# Designing a nanobody against ApaG

The target is the bacterial protein ApaG: MHTTDSQPSARPDTPPDIEVIAVPTFLAQHSDVTQNRFVFAYSITLHNRGHEAARLLERHWIITHADGQTEVVRGPGVVGEQPLLEPGASYTYSSGAVIPTPVGTMHGDYLFVRANGERFTVPIPSFTLSIPRVLH

The starting nanobody, numbered sequentially along the chain, is: QVQLVESGGGLVQAGGSLRLSCAASGSSGIVIGMGWYRQAPGKQRELVAAINILGGTNYADSVKGRFTISRDNAKNTVYLQMNSLKPGDTAVYYCNLKLLNPRYTKEYWGQGTQVTVSS

Here is the predicted structure of the unmutated complex.
């Protein structure tokens, strides 16, 4: 019984595991190339492959334009919600971005919290915002 | 100014149907999503159905197979066909509109329409 207070900082067999899938789409009908206005939708799917529920608290986006300028977007939740992802659950939302170049990238992270109050971040893998290729 | 006008609510017997509509006016932004939420007395507001700018739909588990969301893009109008209604569907139903501004989505809400399902 003398080993009961030897505690690890985290359990090795229960790390958080939230998959992030991003699918961007160029919105030609909302864009204006002559005014350097390029509008994209992006759909994000969050899938909890872990064994514990987690609630999304905040989003953090870094948006880089082809000219090298960056924009940072932070805020609570996504699309007005802070979804609770039970083990095995998926949550999908769509939002948009307007950039002044025909190509750019997005990446960032989400802040989550477990029922025990522990917070962790989930990286959003970089993805490209690009108009369809020009054939001529 | 953005305005959302819901219609189609009312009193209906269990097993019946209702069709809600929500017309958005005054918007000058890009509509990236529209949907329906509901709130019963003493409960939190919950998503019922949503349709995104790509036409993808999302439904609460409790309404799948009974409710259908659709959108008329030309009129910025969203519809909710509610079939096989149950007393548990009784709530105020709110239309929700998500518009893109240059850096974030803005949300707008309707005033709500009452749906009451009697046994």
């Amino acid at each position: 019984m003398h080993t009961t207070d030897s505690q690890p900082s985290a359990r090795p067999d229960t790390p958080p595991d939230i998959e992030v899938i991003a699918v961007p789409t160029f919105l030609a009908q909302h864009s204006d190339v002559t005014q350097n206005r390029f509008v994209f939708a992006y759909s994000i799917t969050l899938h909890n492959r872990g064994h514990e529920a987690a609630r999304l608290l905040e989003r953090h986006w870094i948006i880089t334009h082809a000219d090298g300028q960056t924009e940072v977007v932070r805020g609570p939740g996504v699309v007005g919600e802070q979804p609770l992802l039970e083990p095995g659950a998926s949550y999908t939302y769509s939002s948009g971005a307007v950039i002044p170049t025909p190509v750019g990238t997005m990446h960032g992270d989400y802040l989550f919290v477990r029922a025990n109050g522990e917070r962790f971040t989930v990286p959003i893998p970089s993805f490209t915002l690009s108009i369809p290729r020009v054939l001529h | 100014q953005v305005q959302l006008v819901e219609s189609g609510g009312g009193l209906v017997q269990a097993g019946g149907s209702l069709r809600l509509s929500c017309a958005a006016s005054g918007s000058s932004g890009i509509v990236i999503g529209m949907g329906w939420y509901r709130q019963a007395p003493g409960k939190q507001r919950e998503l019922v159905a949503a349709i995104n700018i790509l036409g993808g739909t999302n439904y609460a588990d409790s309404v799948k197979g009974r409710f259908t969301i659709s959108r008329d893009n030309a009129k910025n109008t969203v519809y909710l066909q509610m079939n096989s209604l149950k007393p548990g569907d009784t709530a105020v139903y709110y239309c929700n509109l998500k518009l893109l501004n240059p850096r974030y989505t803005k949300e707008y809400w309707g005033q709500g329409t009452q749906v009451t399902v009697s046994s």

All structures and effects of substitutions described here are computed predictions, not measurements.

Design 1. With N52F in CDR2 and K98R in CDR3, predicted binding is improved over the starting sequence. Asn52 hydrogen-bonds to the target's Ser94. Phe52 gives up that bond but lies against the target's Val79, Tyr93 and Ser94, a largely nonpolar patch suited to a ring. Arg98 touches Val79 as the lysine does, and the binder's Asn58 gains contacts with the target's Tyr91 and Thr92 backbone. The contributions cannot be separated, and both substitutions enter the working design.

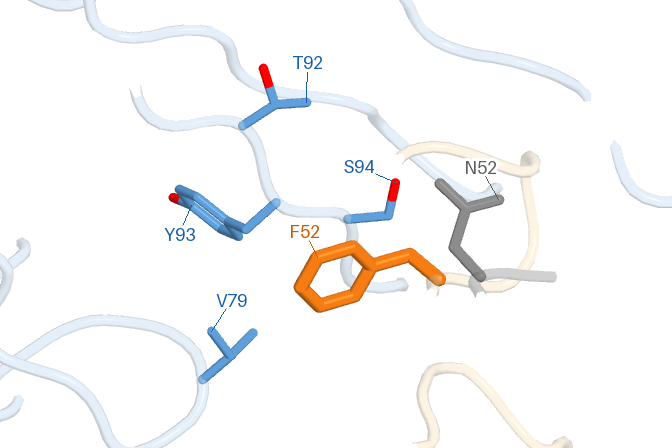
N52F beside the target's Val79, Thr92, Tyr93 and Ser94, with the old side chain gray, the new one orange and target residues blue. These views use one predicted model apiece and draw its polar contacts as dashes; the text goes by what most predictions agree on, which may be fewer bonds.

Design 2. I53N in CDR2 and R98Q in CDR3 reduce predicted binding. Asn53, like the isoleucine, only brushes the target's Leu27, Ala41 and Ser94. Gln98 keeps its contact with the target's Val79 and adds a hydrogen bond to that backbone. A polar amide may suit the surroundings of position 53 poorly, but the contacts show no clear cause. The working design stands.

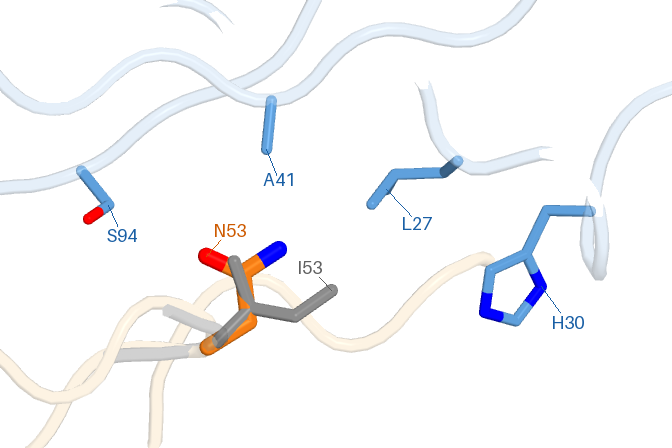
I53N with the target's Leu27, His30, Ala41 and Ser94.

Design 3. When F52Y is combined with L100V in CDR3, predicted binding is greatly reduced. Phe52 rests on the target's Val79, Tyr93 and Ser94, and Leu100 on its Gly96 and Val98, but the variant has no reliable docked arrangement to compare. The added hydroxyl, the shorter side chain or both could be responsible. Neither is kept.

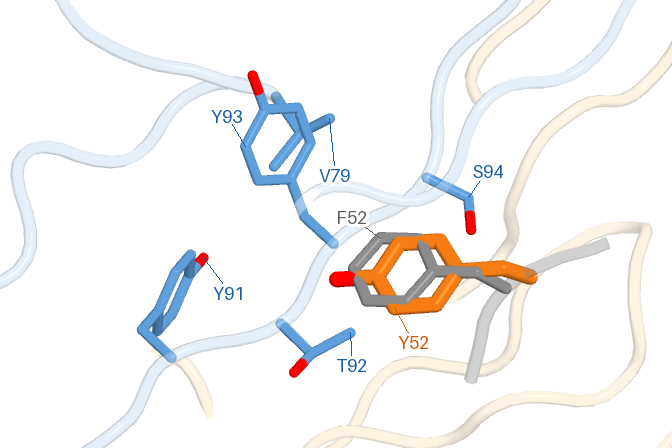
F52Y with the target's Val79 and Tyr91 through Ser94.

Design 4. P102M in CDR3 leaves predicted binding essentially unchanged. Proline and methionine both merely graze the target's Val98, so this position probably contributes little. The working design keeps proline.

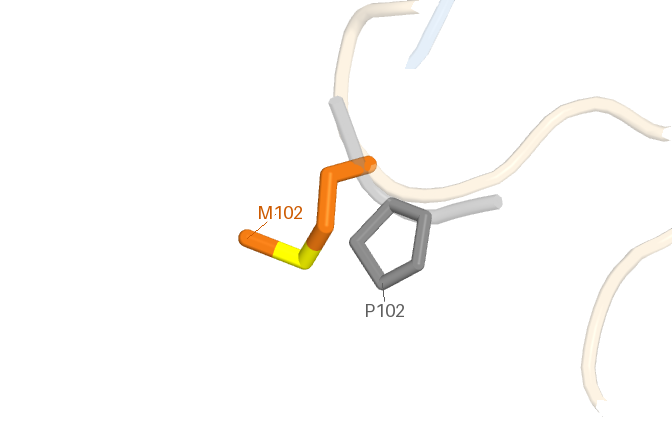
P102M, with no target residue near enough to be drawn.

Design 5. For I32V in CDR1 with N58S in CDR2, predicted binding is reduced. Ile32 sits against the target's Ser95, which the smaller valine hardly reaches. Ser58 loses the asparagine's contacts with the target's Tyr91 and Thr92, and the hydrogen bond from the binder's Tyr37 to the target's Glu81 also disappears. Both side chains may be too short, and both are discarded.

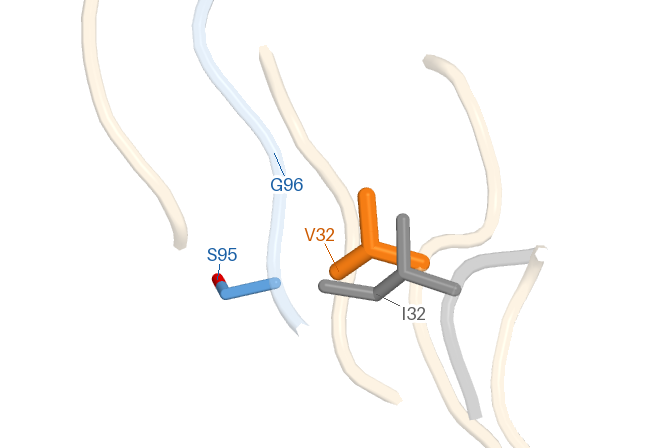
I32V beside the target's Ser95 and Gly96.

Design 6. I30E in CDR1, together with N58L, sharply reduces predicted binding. No dependable complex emerges, so any explanation rests on the old contacts. Glutamate puts a charge where Ile30 lies against the target's His30 and Val39, and leucine's side chain cannot make the hydrogen bond that Asn58 offers the target's Thr92 backbone. The working design stays as it is.

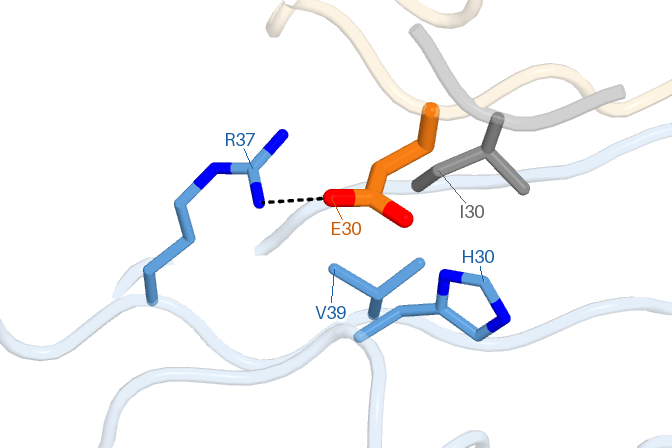
I30E with the target's His30, Arg37 and Val39.

Design 7. With I30F and the CDR2 substitution L54F, predicted binding is reduced. Phe30 touches the target's Leu27 and His30 but leaves Val39. Phe54 retains the leucine's contacts with the target's Thr25 and Ala41 and adds Ser43, while the binder's Leu100 loses the target's Val98. The bulkier rings may disturb the fit, and neither is retained.

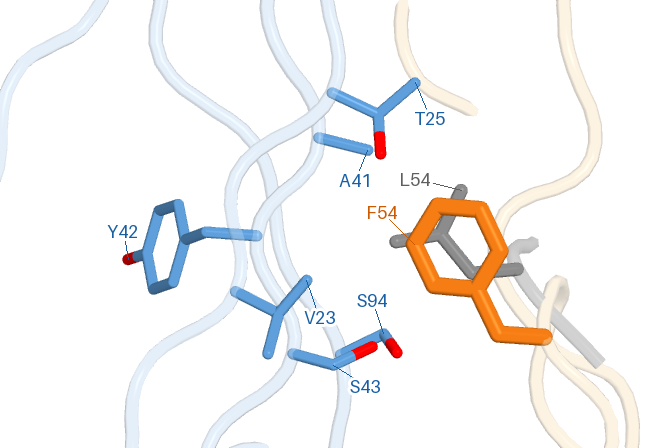
L54F with the target's Val23, Thr25, Ala41, Tyr42, Ser43 and Ser94.

Design 8. I53L alone reduces predicted binding. Ile53 lightly touches the target's Leu27, His30, Ala41 and Ser94, whereas leucine settles on Leu27. The binder's Arg98 even gains a hydrogen bond to the target's Val79 backbone, so the contacts do not explain the decline. Isoleucine's branching near the backbone may matter, and it stays.

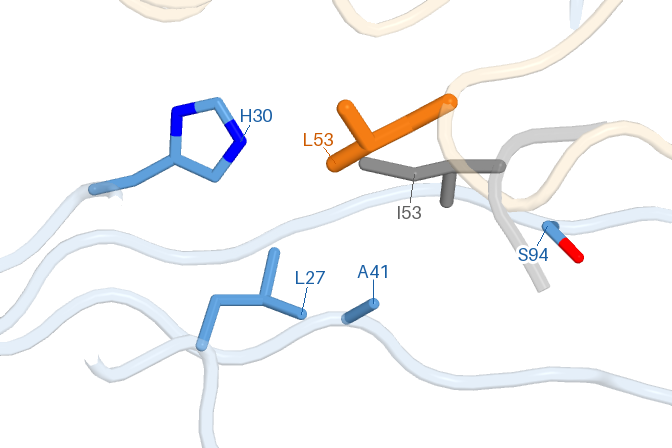
I53L among the target's Leu27, His30, Ala41 and Ser94.

Design 9. I30L and I32L, both in CDR1, improve predicted binding. The partners are the same as before: Leu30 meets the target's His30 and Val39, and Leu32 its Ser95. A subtly better fit of the differently branched side chains is plausible, although the contacts do not show it. Both leucines join the working design.

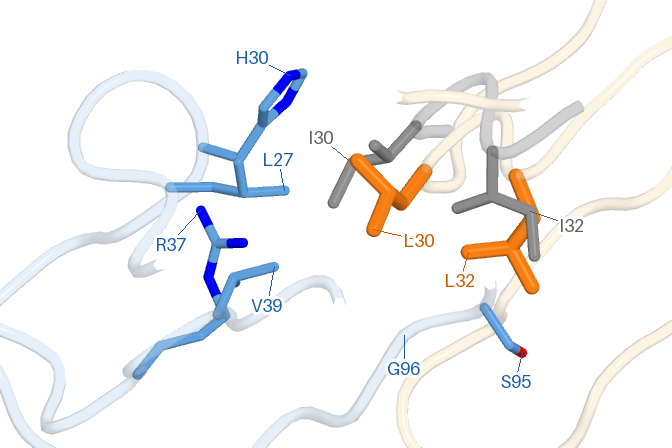
I30L and I32L with the target's Leu27, His30, Arg37, Val39, Ser95 and Gly96.

Design 10. With G33K in CDR1, predicted binding is greatly improved. Glycine makes no consistent contact, whereas lysine lies along the target's Val79 and hydrogen-bonds to its backbone. A hydrocarbon stem ending in an amino group appears well matched to this loop, which offers a nonpolar side chain beside backbone oxygens. The binder's Ile53 also gains contact with the target's Ser94 and Ser95, although Arg98 now sits near the target's similarly charged Arg59. Lys33 is carried forward.

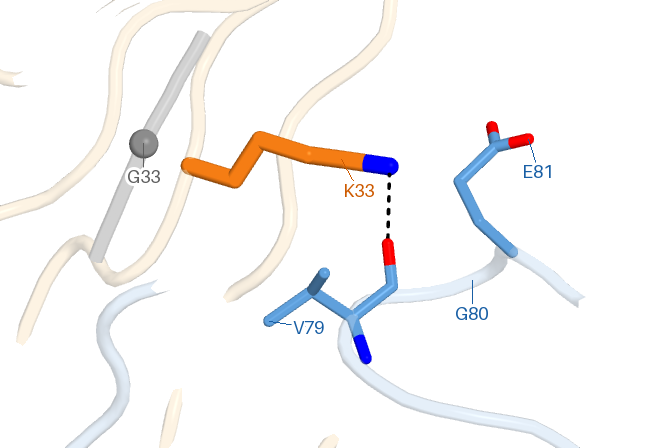
G33K beside the target's Val79, Gly80 and Glu81.

Design 11. K33Y greatly reduces predicted binding. Tyrosine still touches the target's Val79, but trades the backbone hydrogen bond for one to Glu81. The binder's framework residues Tyr37 and Leu47 lose their packing against that glutamate. A rigid, uncharged ring seems a poor replacement for the flexible lysine, which is retained.

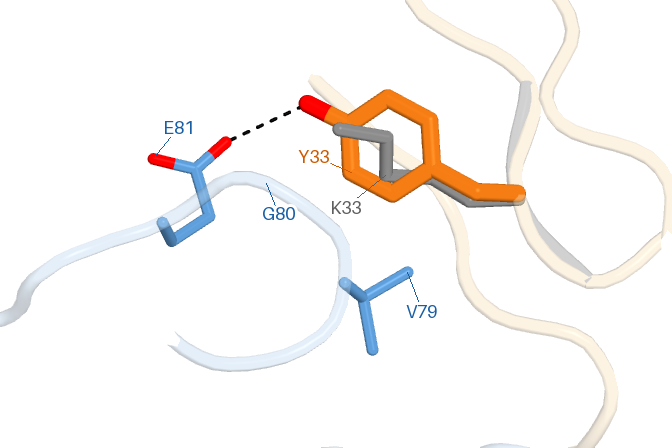
K33Y beside the target's Val79, Gly80 and Glu81.

Design 12. After L54V and R98L, predicted binding is about the same. Val54 only skims the target's Ala41 and Ser94, on which Leu54 rests. Leu98 maintains contact with the target's Val79 and removes the like charge near Arg59, but the binder's Lys33 and Ile53 lose some packing. Gains and losses may cancel, and the working design is unaltered.

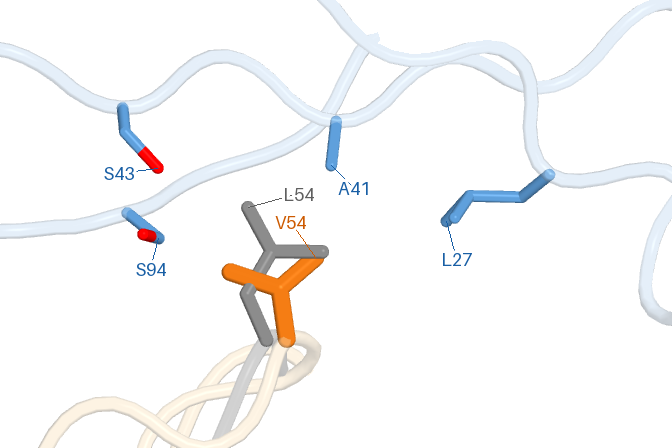
L54V with the target's Leu27, Ala41, Ser43 and Ser94.

Design 13. Predicted binding is reduced by R103Y and T105W in CDR3. Neither residue at position 103 engages the target steadily. Trp105 lies against the target's Arg59 and Val73, where threonine scarcely reaches Arg59. The binder's Lys33 gains a salt bridge to the target's Glu81, while Ile53 loses the target's Ser95. These mostly added contacts do not account for the result, and both substitutions are dropped.

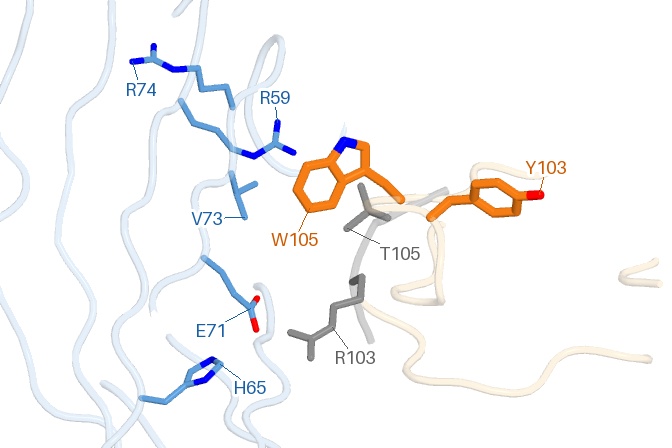
T105W and R103Y with the target's Arg59, His65, Glu71, Val73 and Arg74.

Design 14. F52D on its own greatly reduces predicted binding. Aspartate abandons the ring's contacts with the target's Val79 and Tyr93 and only grazes Ser94. The nanobody shifts, Lys33 loses its hold on Val79, and the binder's Tyr37 no longer hydrogen-bonds to the target's Glu81. The phenylalanine, which stays, appears to support its neighbors' contacts as well as its own.

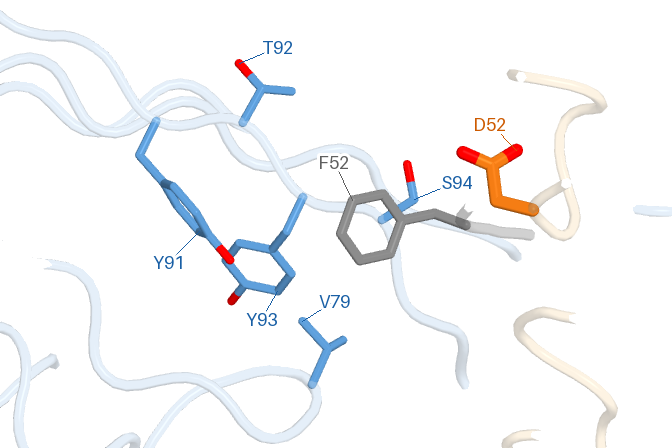
F52D with the target's Val79 and Tyr91 through Ser94.

Design 15. With F52D and R98K together, predicted binding again falls far below that of the working design. Lys98 keeps the contact with the target's Val79, avoids Arg59 and forms a salt bridge to Glu81. Yet Asp52 remains almost disengaged, the nanobody shifts, and Lys33 loses its backbone hydrogen bond. The salt bridge apparently cannot compensate for the missing ring, and neither substitution is adopted.

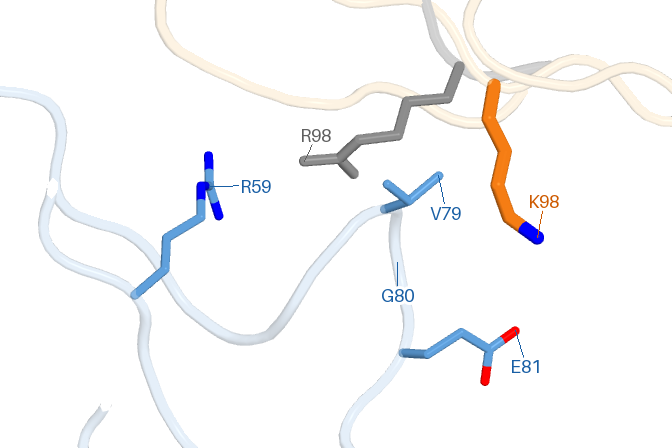
R98K with the target's Arg59, Val79, Gly80 and Glu81.

Design 16. L30Q brings a large reduction in predicted binding. Glutamine touches and hydrogen-bonds to the target's His30 but loses the leucine's contact with Val39. Even with a new salt bridge between the binder's Lys33 and the target's Glu81, the exchange is unfavorable, suggesting that position 30 needs nonpolar packing more than a hydrogen bond. Leucine remains.

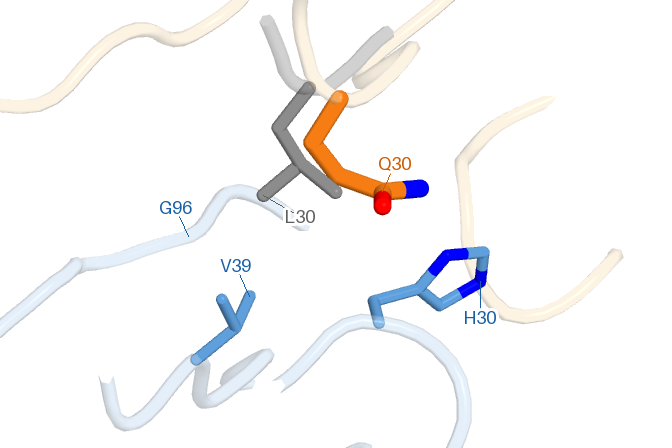
L30Q with the target's His30, Val39 and Gly96.

Design 17. Under L30F and K33H, predicted binding is greatly reduced. Phe30 preserves the contacts with the target's His30 and Val39. His33 touches the target's Val79 without lysine's backbone hydrogen bond, and the binder's Ile53 loses the target's Leu27, Ser94 and Ser95. The missing bond echoes K33Y, but either substitution may contribute, and neither is kept.

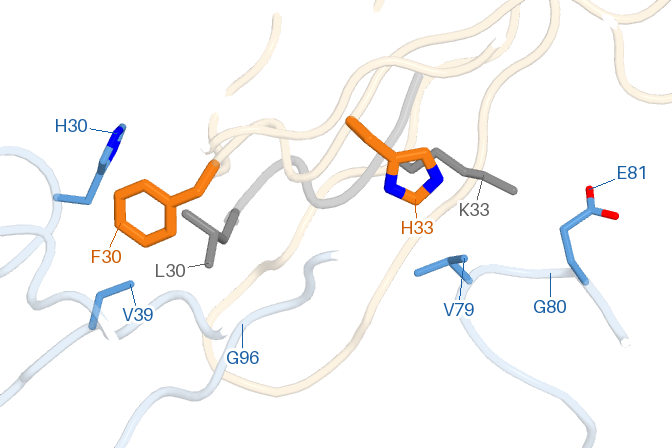
L30F and K33H with the target's His30, Val39, Val79, Gly80, Glu81 and Gly96.

The best sequence overall is design 10, which carries I30L, I32L, G33K, N52F and K98R. Its interface is confidently modelled, and its predicted binding is greatly improved over the start.

Final sequence: QVQLVESGGGLVQAGGSLRLSCAASGSSGLVLKMGWYRQAPGKQRELVAAIFILGGTNYADSVKGRFTISRDNAKNTVYLQMNSLKPGDTAVYYCNLRLLNPRYTKEYWGQGTQVTVSS

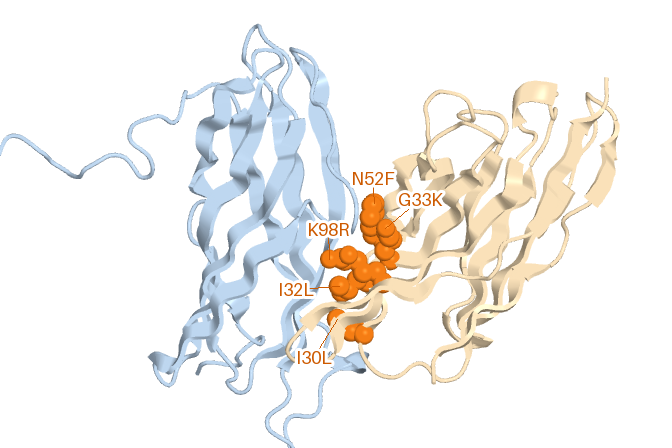
The final complex, with the target pale blue, the binder pale orange and side chains that differ from the start as orange spheres.

Against ApaG, the predictions favor an interface built around the target's Val79 to Glu81 loop and the strand containing Tyr93 to Ala97. The binder's position 33 does best with lysine, long and flexible enough to cover Val79 and bond to its backbone. Position 52 favors a nonpolar ring, phenylalanine, spanning Val79 and Tyr93. The binder's Tyr37 and Leu47 meet the target's Glu81.

Around this core, the predictions favor medium-sized aliphatic side chains on the binder: Leu30 against the target's His30 and Val39, Leu32 against Ser95, Ile53 against Leu27, Ser94 and Ser95, and Leu100 against Ala97. Position 102 tolerates methionine, and positions 54 and 98 tolerate valine and leucine as a pair.

The clearest things to avoid are glutamine at binder position 30, tyrosine at 33, aspartate at 52 and leucine at 53. Added rings at 30, 54, 103 and 105 also fare poorly, though only combinations were tried. New hydrogen bonds or salt bridges do not make up for disrupted core contacts in these predictions.